# Editing a nanobody against a staphylococcal DUF1542 protein

The target is a DUF1542 domain-containing protein from Staphylococcus, possibly just one domain of it.

Target sequence: MDQAKTTGNTEINNIQPEVVKKSLARQAIDEVAKVKKEKINQMLDATEEEKEAAKQKVDEEVIKAKNNINQATTNDGVNNAKTTGKNTIENIQPEVVKNQKQDKR

Starting nanobody, numbered sequentially rather than by an antibody scheme: QVQLVESGGSLVQPGGSLRLSCAASGRTSSLKMMGWFRQAPGKEREFVAAISLFVGKTNYADSAKGRFTLSRDNTKNTVYLQMNSLKPDDTAVYYCAASTRYRAFRRAENYDYWGQGTQVTVSS

Predicted starting complex, target first:
């Protein structure tokens, strides 16, 4: 009944602290993205297509953040990559019309 | 700047297949989305399909779902529209479009760059 649970716990206990820190950081990015997508879904001023486009931007930033976490070589580097990724994701909004005009310039 | 060049438009019979290509050149690293629109004579330009270049997620118009597949090459500079089970109603000039922003993908106004178009004609 609990054999799979016991086996999984043994493997987790053998994980090095560095691997655990990166795994936890990637998990934090996933949670921020989930919460952000829920907030985007509730935005009354955005159409469904605008919401979908913003969620695709969230998906891009999740991938970038995880890559930066994976490439970090120090605990401070992992924490910095996590914090940068979280802030970037949290700032995503649907319909950035003013920024779009400046980007076309 | 970005330049888009479509190719692959042709005359085909109903039920046939066709593959359109759109090659992007220039400052392509700024692109976030690419897509296809089409315009039949006397009609407004309408959305067909779009792809998020970094993520690879696709979105289709209802008229394209199940028949058309949008994909990109490994370089991310070329997208393809595989069109199967073609119908006379698919006859149009097909335009490639690209955007530097994640915006609503069905709105032509949200795309910054446009190709010259390639003609697809489905006729017996």
């Amino acid at each position: 009944m609990d054999q799979a649970k016991t086996t999984g716990n043994t493997e987790i206990n053998n994980i090095q602290p560095e691997v655990v820190k990166k795994s936890l950081a990637r998990q934090a990015i996933d949670e921020v993205a989930k919460v952000k997508k829920e907030k985007i879904n509730q935005m009354l001023d955005a159409t469904e297509e605008e919401k979908e486009a913003a969620k695709q931007k969230v998906d891009e930033e999740v991938i970038k953040a995880k890559n930066n976490i994976n490439q970090a070589t120090t605990n401070d580097g992992v924490n910095n990559a996590k914090t940068t990724g979280k802030n970037t994701i949290e700032n995503i909004q649907p319909e950035v019309v003013k920024n779009q005009k400046q980007d076309k310039r | 700047q970005v330049q888009l060049v479509e190719s692959g438009g042709s005359l085909v019979q109903p039920g046939g297949s066709l593959r359109l290509s759109c090659a992007a050149s220039g400052r392509t690293s700024s692109l976030k989305m690419m897509g296809w629109f089409r315009q039949a004579p006397g009609k407004e330009r309408e959305f067909v399909a779009a792809i998020s270049l970094f993520v690879g997620k696709t979105n289709y118009a209802d008229s394209a779902k199940g028949r058309f597949t949008l994909s990109r090459d490994n370089t991310k500079n070329t997208v393809y529209l595989q069109m199967n089970s073609l119908k006379p109603d698919d006859t149009a000039v097909y335009y490639c479009a690209a955007s530097t922003r994640y915006r609503a993908f069905r709105r032509a106004e949200n795309y910054d760059y446009w190709g010259q178009g390639t003609q697809v004609t489905v006729s017996s």

Every structure and outcome here is a computed prediction, and no binding has been measured.

## 1. Y102P

The first baseline is the starting nanobody. Its CDR3 residue Y102 rests against the target's helical residues A53, Q56, K57 and E60, hydrogen-bonding to E60. What happens with proline here?

Result: The edit is predicted to be very harmful, and no reliable binding arrangement emerges. Proline lacks the aromatic ring and hydroxyl, and may also distort the loop.

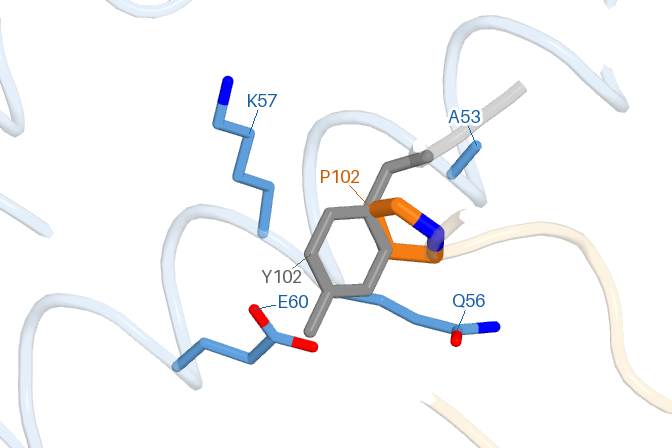
Y102P beside target A53, Q56, K57 and E60, with the old side chain gray, the new one orange and target residues blue. In every panel, a dashed line is a polar contact in that particular model; the text follows the consensus of the predictions, so the two can differ.

## 2. A104R and D112W

In CDR3, A104 sits against target E49, while D112 has no lasting target contact. How do arginine and tryptophan fare in their places?

Result: The pair is predicted to be severely harmful, leaving the nanobody's placement uncertain. Arginine complements glutamate in charge but may not fit here; the tryptophan could equally be responsible.

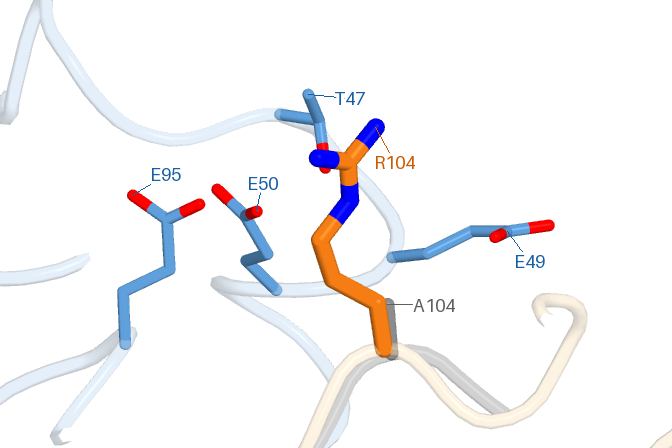
A104R overlaid on the baseline pose, with target T47, E49, E50 and E95.

## 3. S52G and R101E

The binder's S52, in CDR2, grazes target Q56, and R101, in CDR3, has no steady partner. What follows from removing the serine side chain and reversing the arginine's charge?

Result: Together they are predicted to be harmful. G52 still grazes Q56, E101 finds no partner, and binder V55 loses target E60. A negative charge may suit this acidic surface poorly, though neither edit is isolated.

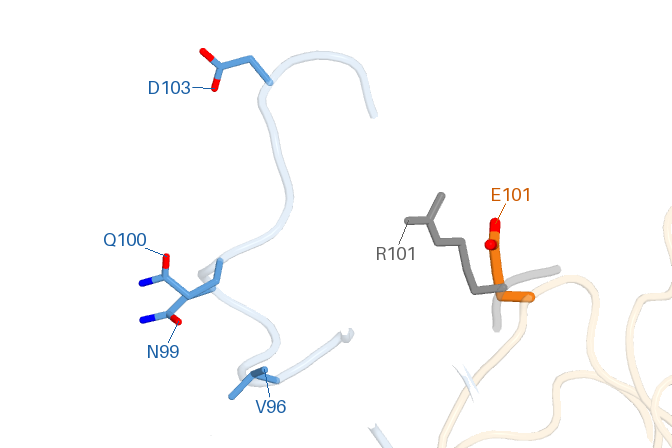
R101E with target V96, N99, Q100 and D103.

## 4. S52N

Can asparagine, a larger polar residue, replace binder S52 at its light contact with target Q56?

Result: This edit alone is predicted to be very harmful, with no dependable pose. Even a marginal contact can mark a sensitive position, perhaps because serine supports the shape of CDR2.

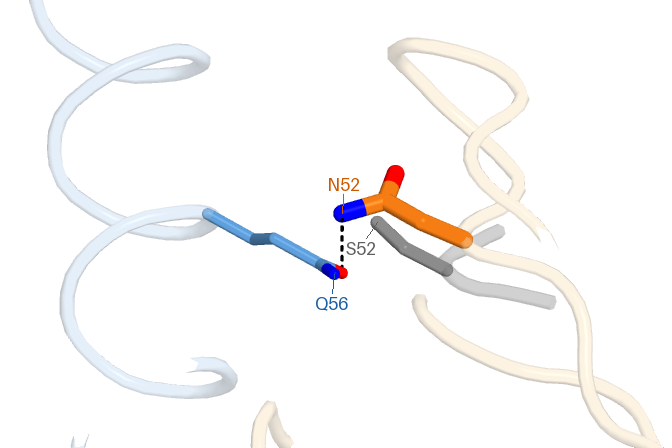
S52N beside target Q56.

## 5. S52G and R101L

Glycine again replaces the serine near target Q56, while the unpartnered binder R101 becomes leucine. What does this combination do?

Result: It is predicted to be harmful. G52 stays close to Q56, and L101 brushes target E95. Binder V55 loses target E60 as in variant 3, hinting that the shared glycine alters CDR2.

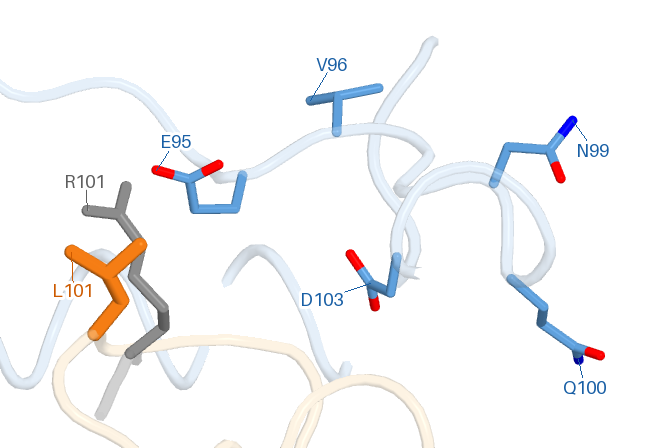
R101L with target E95, V96, N99, Q100 and D103.

## 6. Y102N

Asparagine can form hydrogen bonds, as binder Y102 does with target E60. Can it take the tyrosine's place against target A53, Q56, K57 and E60?

Result: The swap is predicted to be highly harmful and gives no trustworthy complex. Asparagine is probably too short to cover the same stretch of helix.

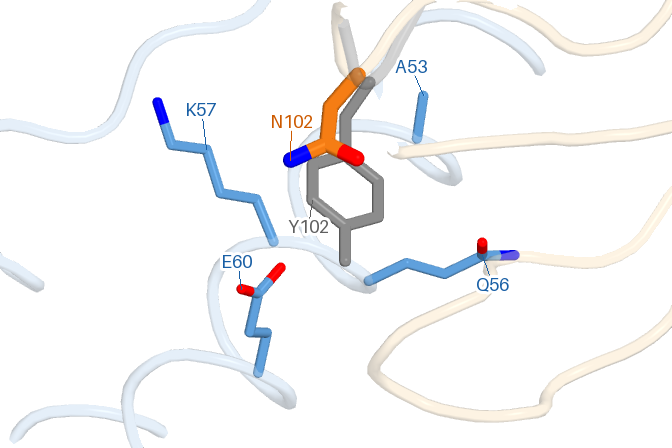
Y102N overlaid on the baseline pose, with target A53, Q56, K57 and E60.

## 7. S52A and R101A

Binder S52 just reaches target Q56, and R101 holds no steady contact. What if both become alanine?

Result: This variant is predicted to be very harmful, and its docking is unresolved. Such sparse contacts do not explain the loss, so either residue may help shape its loop.

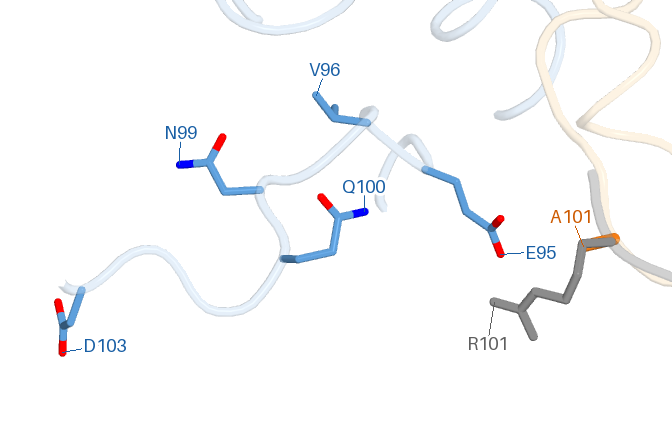
R101A with target E95, V96, N99, Q100 and D103.

## 8. V55L and R106L

In CDR2, V55 leans on target D59 and E60. In CDR3, R106 lies against target E49 and forms a salt bridge with it. How does leucine do at both positions?

Result: The pair is predicted to be harmless, with no real change, so the baseline stays. L55 meets target Q56 and D59, and L106 keeps contact with E49. Binder R103 gains a salt bridge to target E95, while F54 loses target K64. The E49 salt bridge seems dispensable here, though other changes may compensate.

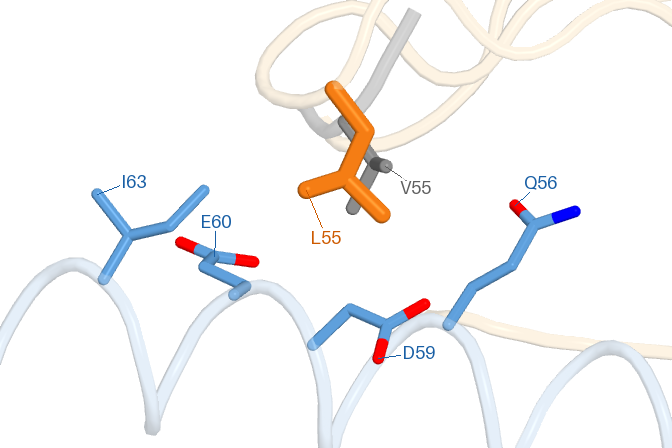
V55L with target Q56, D59, E60 and I63.

## 9. R106V

What if binder R106, which touches and pairs with target E49, becomes valine with no accompanying edit?

Result: Valine is predicted to be harmful. It makes no steady contact and the nanobody shifts: its R107 takes over the E49 salt bridge, and its R103 and F105 meet target Q56. Binder K57 loses target E52 and Q56. Compared with leucine in variant 8, valine may lack the reach.

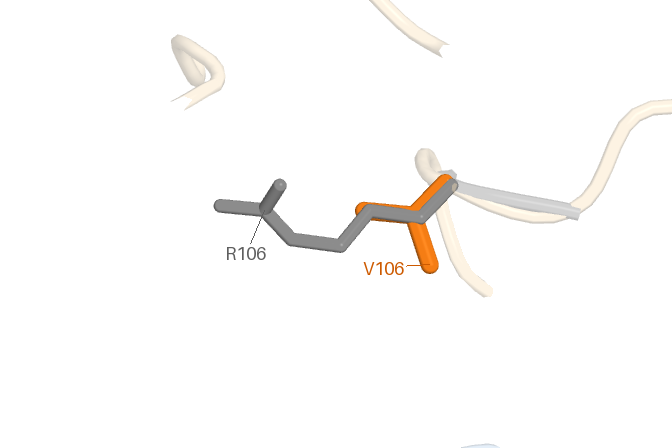
R106V, with the baseline binder overlaid on the new pose and no target residue near enough to draw.

## 10. Y102W and R106K

Binder Y102 covers target A53, Q56, K57 and E60, and R106 pairs with target E49. What comes of edits that keep one aromatic and the other positive?

Result: Their joint effect is predicted to be very harmful, and no convincing pose is found. Tryptophan is bulkier and lacks the hydroxyl, making it a likely cause, but lysine cannot be cleared.

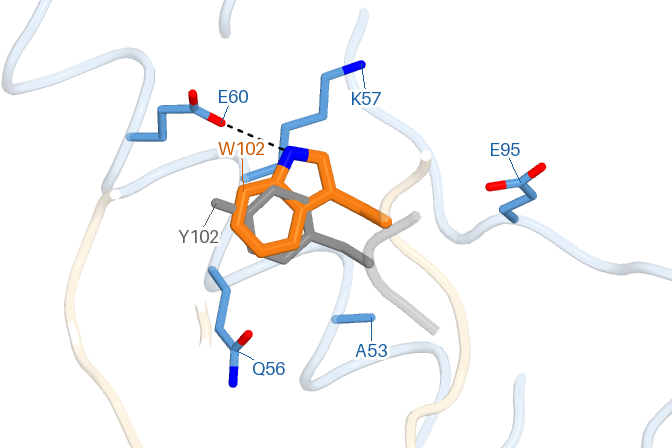
Y102W with target A53, Q56, K57, E60 and E95.

## 11. F54Y and N110K

In CDR2, F54 lies across target E60, I63 and K64, while N110 in CDR3 has no stable contact. What do an added hydroxyl and a positive charge bring?

Result: The combination is predicted to be harmful. Y54 keeps the same partners and K110 finds none. Binder R103 gains a salt bridge to target E95, and binder K57 loses target Q56. These contacts do not reveal which edit is responsible.

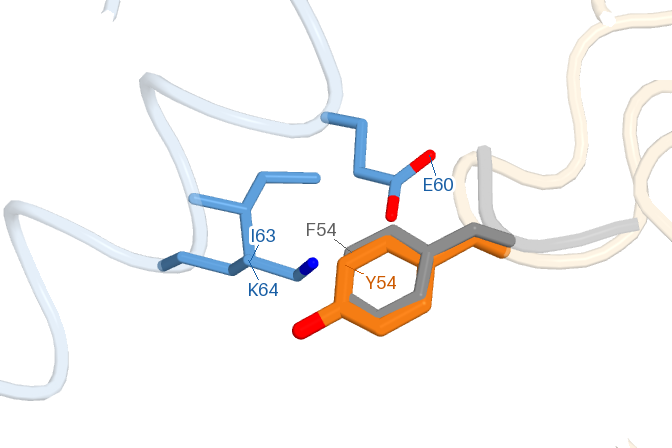
F54Y with target E60, I63 and K64.

## 12. R101G

Binder R101 has no consistent target contact. What happens if glycine replaces it?

Result: On its own, the edit is predicted to be harmful. G101 is also unpartnered, so contacts offer no explanation; glycine might make CDR3 too flexible.

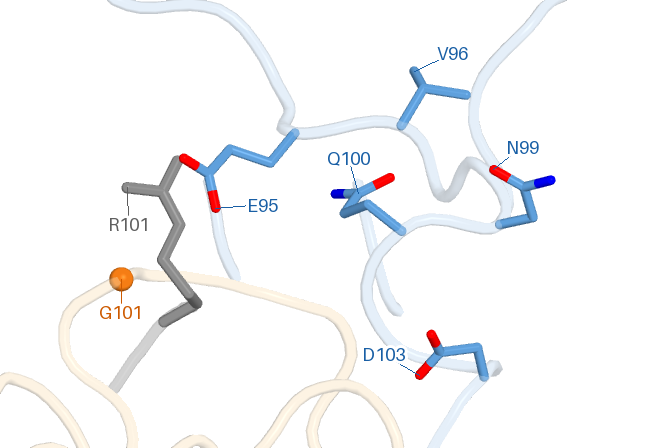
R101G with target E95, V96, N99, Q100 and D103.

## 13. Y102I and F105L

Binder Y102 spans target A53, Q56, K57 and E60, and its CDR3 neighbor F105 rests on target E49 and E52. Can aliphatic side chains replace both rings?

Result: Losing both is predicted to be severely harmful, with no credible docking. Flat rings may cover the helix better than branched chains, although the edits cannot be separated.

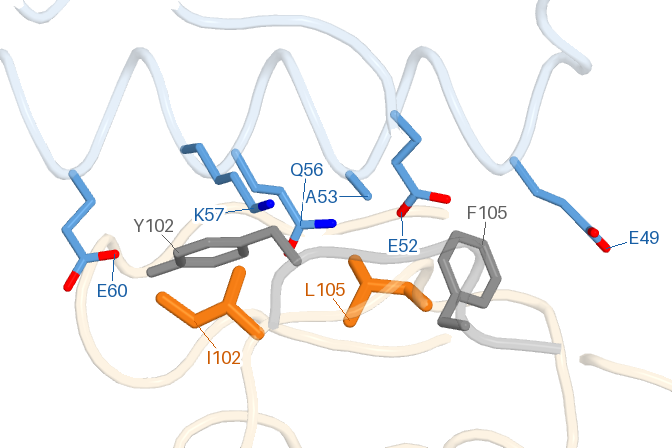
Y102I and F105L with target E49, E52, A53, Q56, K57 and E60.

## 14. R101V

How does valine, compact and less flexible than glycine, fare in place of the unpartnered binder R101?

Result: This too is predicted to be harmful. Yet V101 settles against target E95, and binder S52 gains a hydrogen bond to target Q56. The added contacts do not account for the outcome.

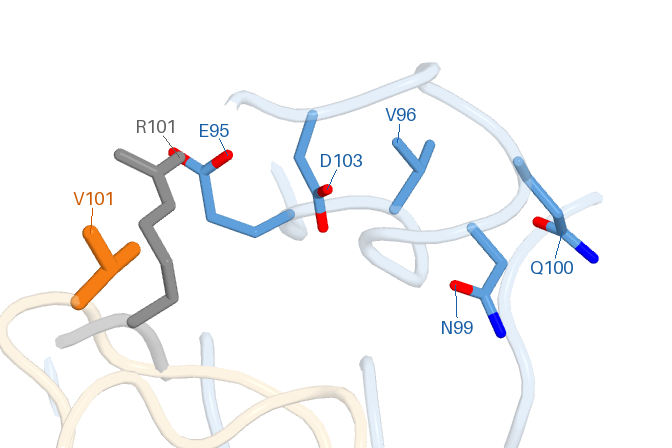
R101V with target E95, V96, N99, Q100 and D103.

## 15. F54M and F105L

Binder F54 contacts target E60, I63 and K64, and F105 contacts target E49 and E52. What if they become methionine and leucine?

Result: The variant is predicted to be very harmful. M54 keeps its partners, but L105 only skims target E52 and Q56. The pose moves, bringing binder R107 to target E49, while binder V55 and K57 lose contacts. The weaker fit of L105 suggests that this ring matters, though methionine may contribute.

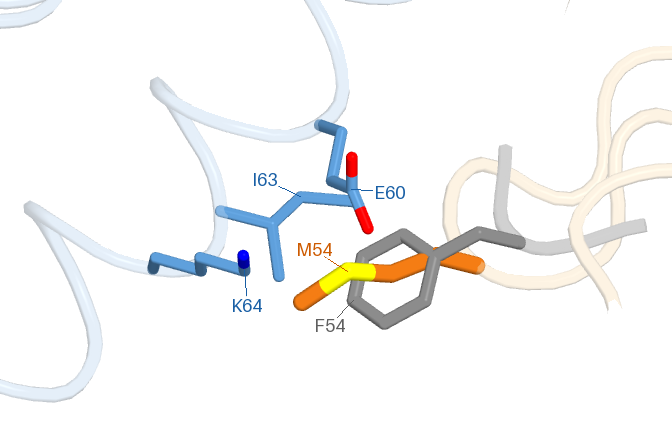
F54M with target E60, I63 and K64.

## 16. F54Y and T100M

Tyrosine again replaces binder F54 over target E60, I63 and K64. What happens when T100, a CDR3 residue with no steady contact, also becomes methionine?

Result: The pair is predicted to be helpful and becomes the baseline. Y54 keeps its partners, M100 has none, and binder R103 forms a salt bridge with target E95. Variant 11 had both this tyrosine and this bridge, so the difference probably lies in gaining M100 or avoiding K110.

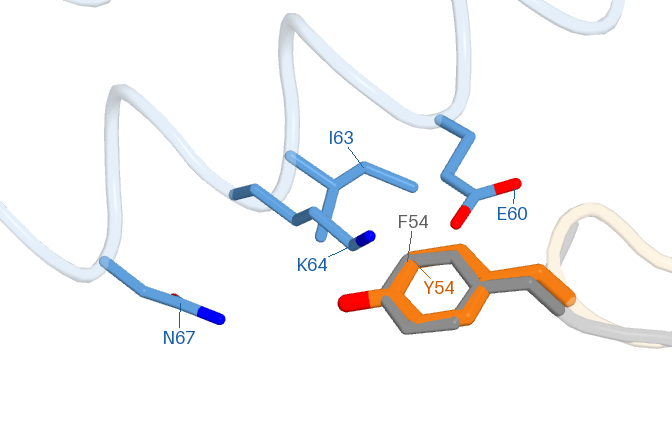
F54Y with target E60, I63, K64 and N67.

## 17. M33F and R101N

In this baseline, binder R101 touches target E95 and forms a salt bridge with it, while M33 in CDR1 has no regular contact. How do phenylalanine at 33 and asparagine at 101 fare?

Result: Together they are predicted to be helpful, and both carry forward. F33 meets target Q56, and binder N59 hydrogen-bonds to it. Binder A104 gains target E50, F105 trades target E49 for E52, and Y102 loses target A53. N101 only brushes E95, and the R103 bridge disappears. A closer fit around Q56 may outweigh the lost charge pairs, but neither edit can be credited alone.

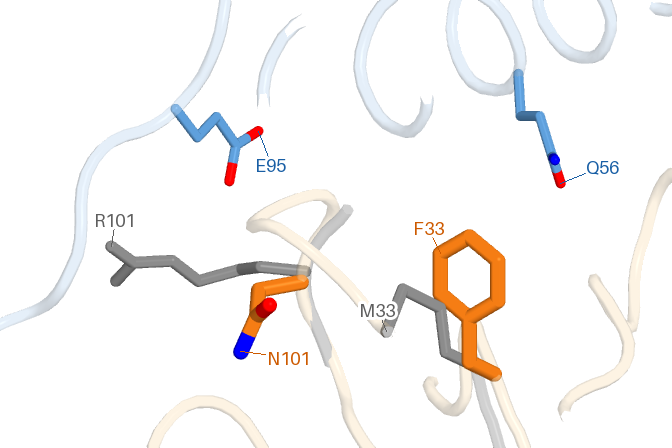
R101N and M33F with target Q56 and E95.

## 18. S52H and A104W

Binder S52 lightly touches target Q56, and A104 now nestles against target E49 and E50. What do rings do at these positions?

Result: They are predicted to be highly harmful, leaving no reliable pose. Crowding at either site is plausible, consistent with the larger side chains in variants 2 and 4.

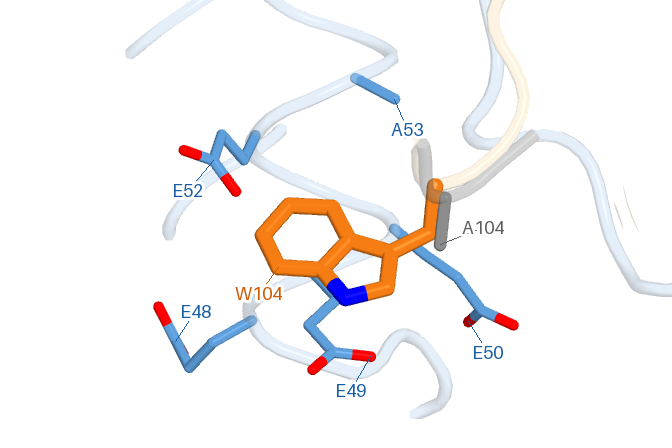
A104W overlaid on the baseline pose, with target E48, E49, E50, E52 and A53.

## 19. S99L

Binder S99, at the base of CDR3, makes no lasting target contact. What does leucine change?

Result: The edit is predicted to be helpful and is kept. L99 has no steady contact either, while binder F33 loses target Q56 and binder R103 loses target E95. Contacts do not explain the gain; leucine may support the loop from within.

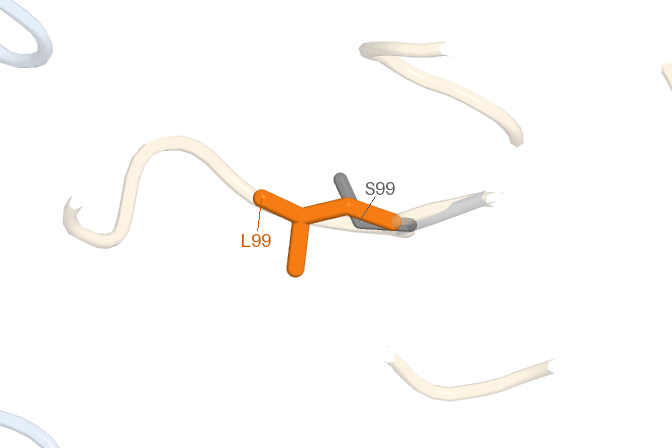
S99L, with no target residue near enough to draw.

## The best design

Variant 19 is best overall, carrying M33F, F54Y, S99L, T100M and R101N. It is predicted to be far better than the start, with a confidently modelled interface.

Final sequence: QVQLVESGGSLVQPGGSLRLSCAASGRTSSLKFMGWFRQAPGKEREFVAAISLYVGKTNYADSAKGRFTLSRDNTKNTVYLQMNSLKPDDTAVYYCAALMNYRAFRRAENYDYWGQGTQVTVSS

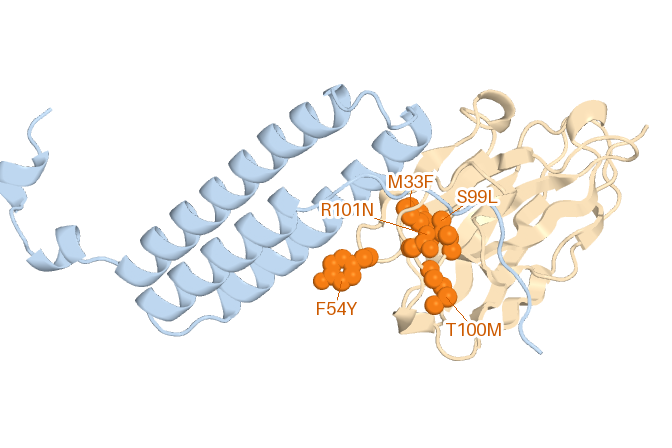
The whole final complex, with the target pale blue, the binder pale orange and side chains changed from the start as orange spheres.

## What does this target want from a binder?

The predictions favor aromatic side chains laid along the target's helix from E49 to K64. Binder Y102 covers target Q56, K57 and E60 and hydrogen-bonds to E60; every variant replacing it fares much worse. Binder F105 covers target E52, A53 and Q56, and Y54 covers target E60, I63 and K64, with V55 alongside on target D59 and E60. Both rings appear worth keeping, though neither was edited alone.

Polar and positive residues complete the modelled interface. Binder S52 and N59 hydrogen-bond to target Q56, while binder K32 and R106 form salt bridges with target E60 and E52, respectively. The predictions favor serine at binder position 52, a small residue at 104, and enough reach at 106 to meet target E49.

Within CDR3, they favor leucine at 99 and, less certainly, methionine at 100, neither of which steadily touches the target. Position 101 needs care: glycine and valine are unfavorable, and asparagine appears only alongside M33F in an already edited baseline. Above all, the predictions argue against replacing Y102, enlarging 52 or 104, or judging an edit by added contacts alone.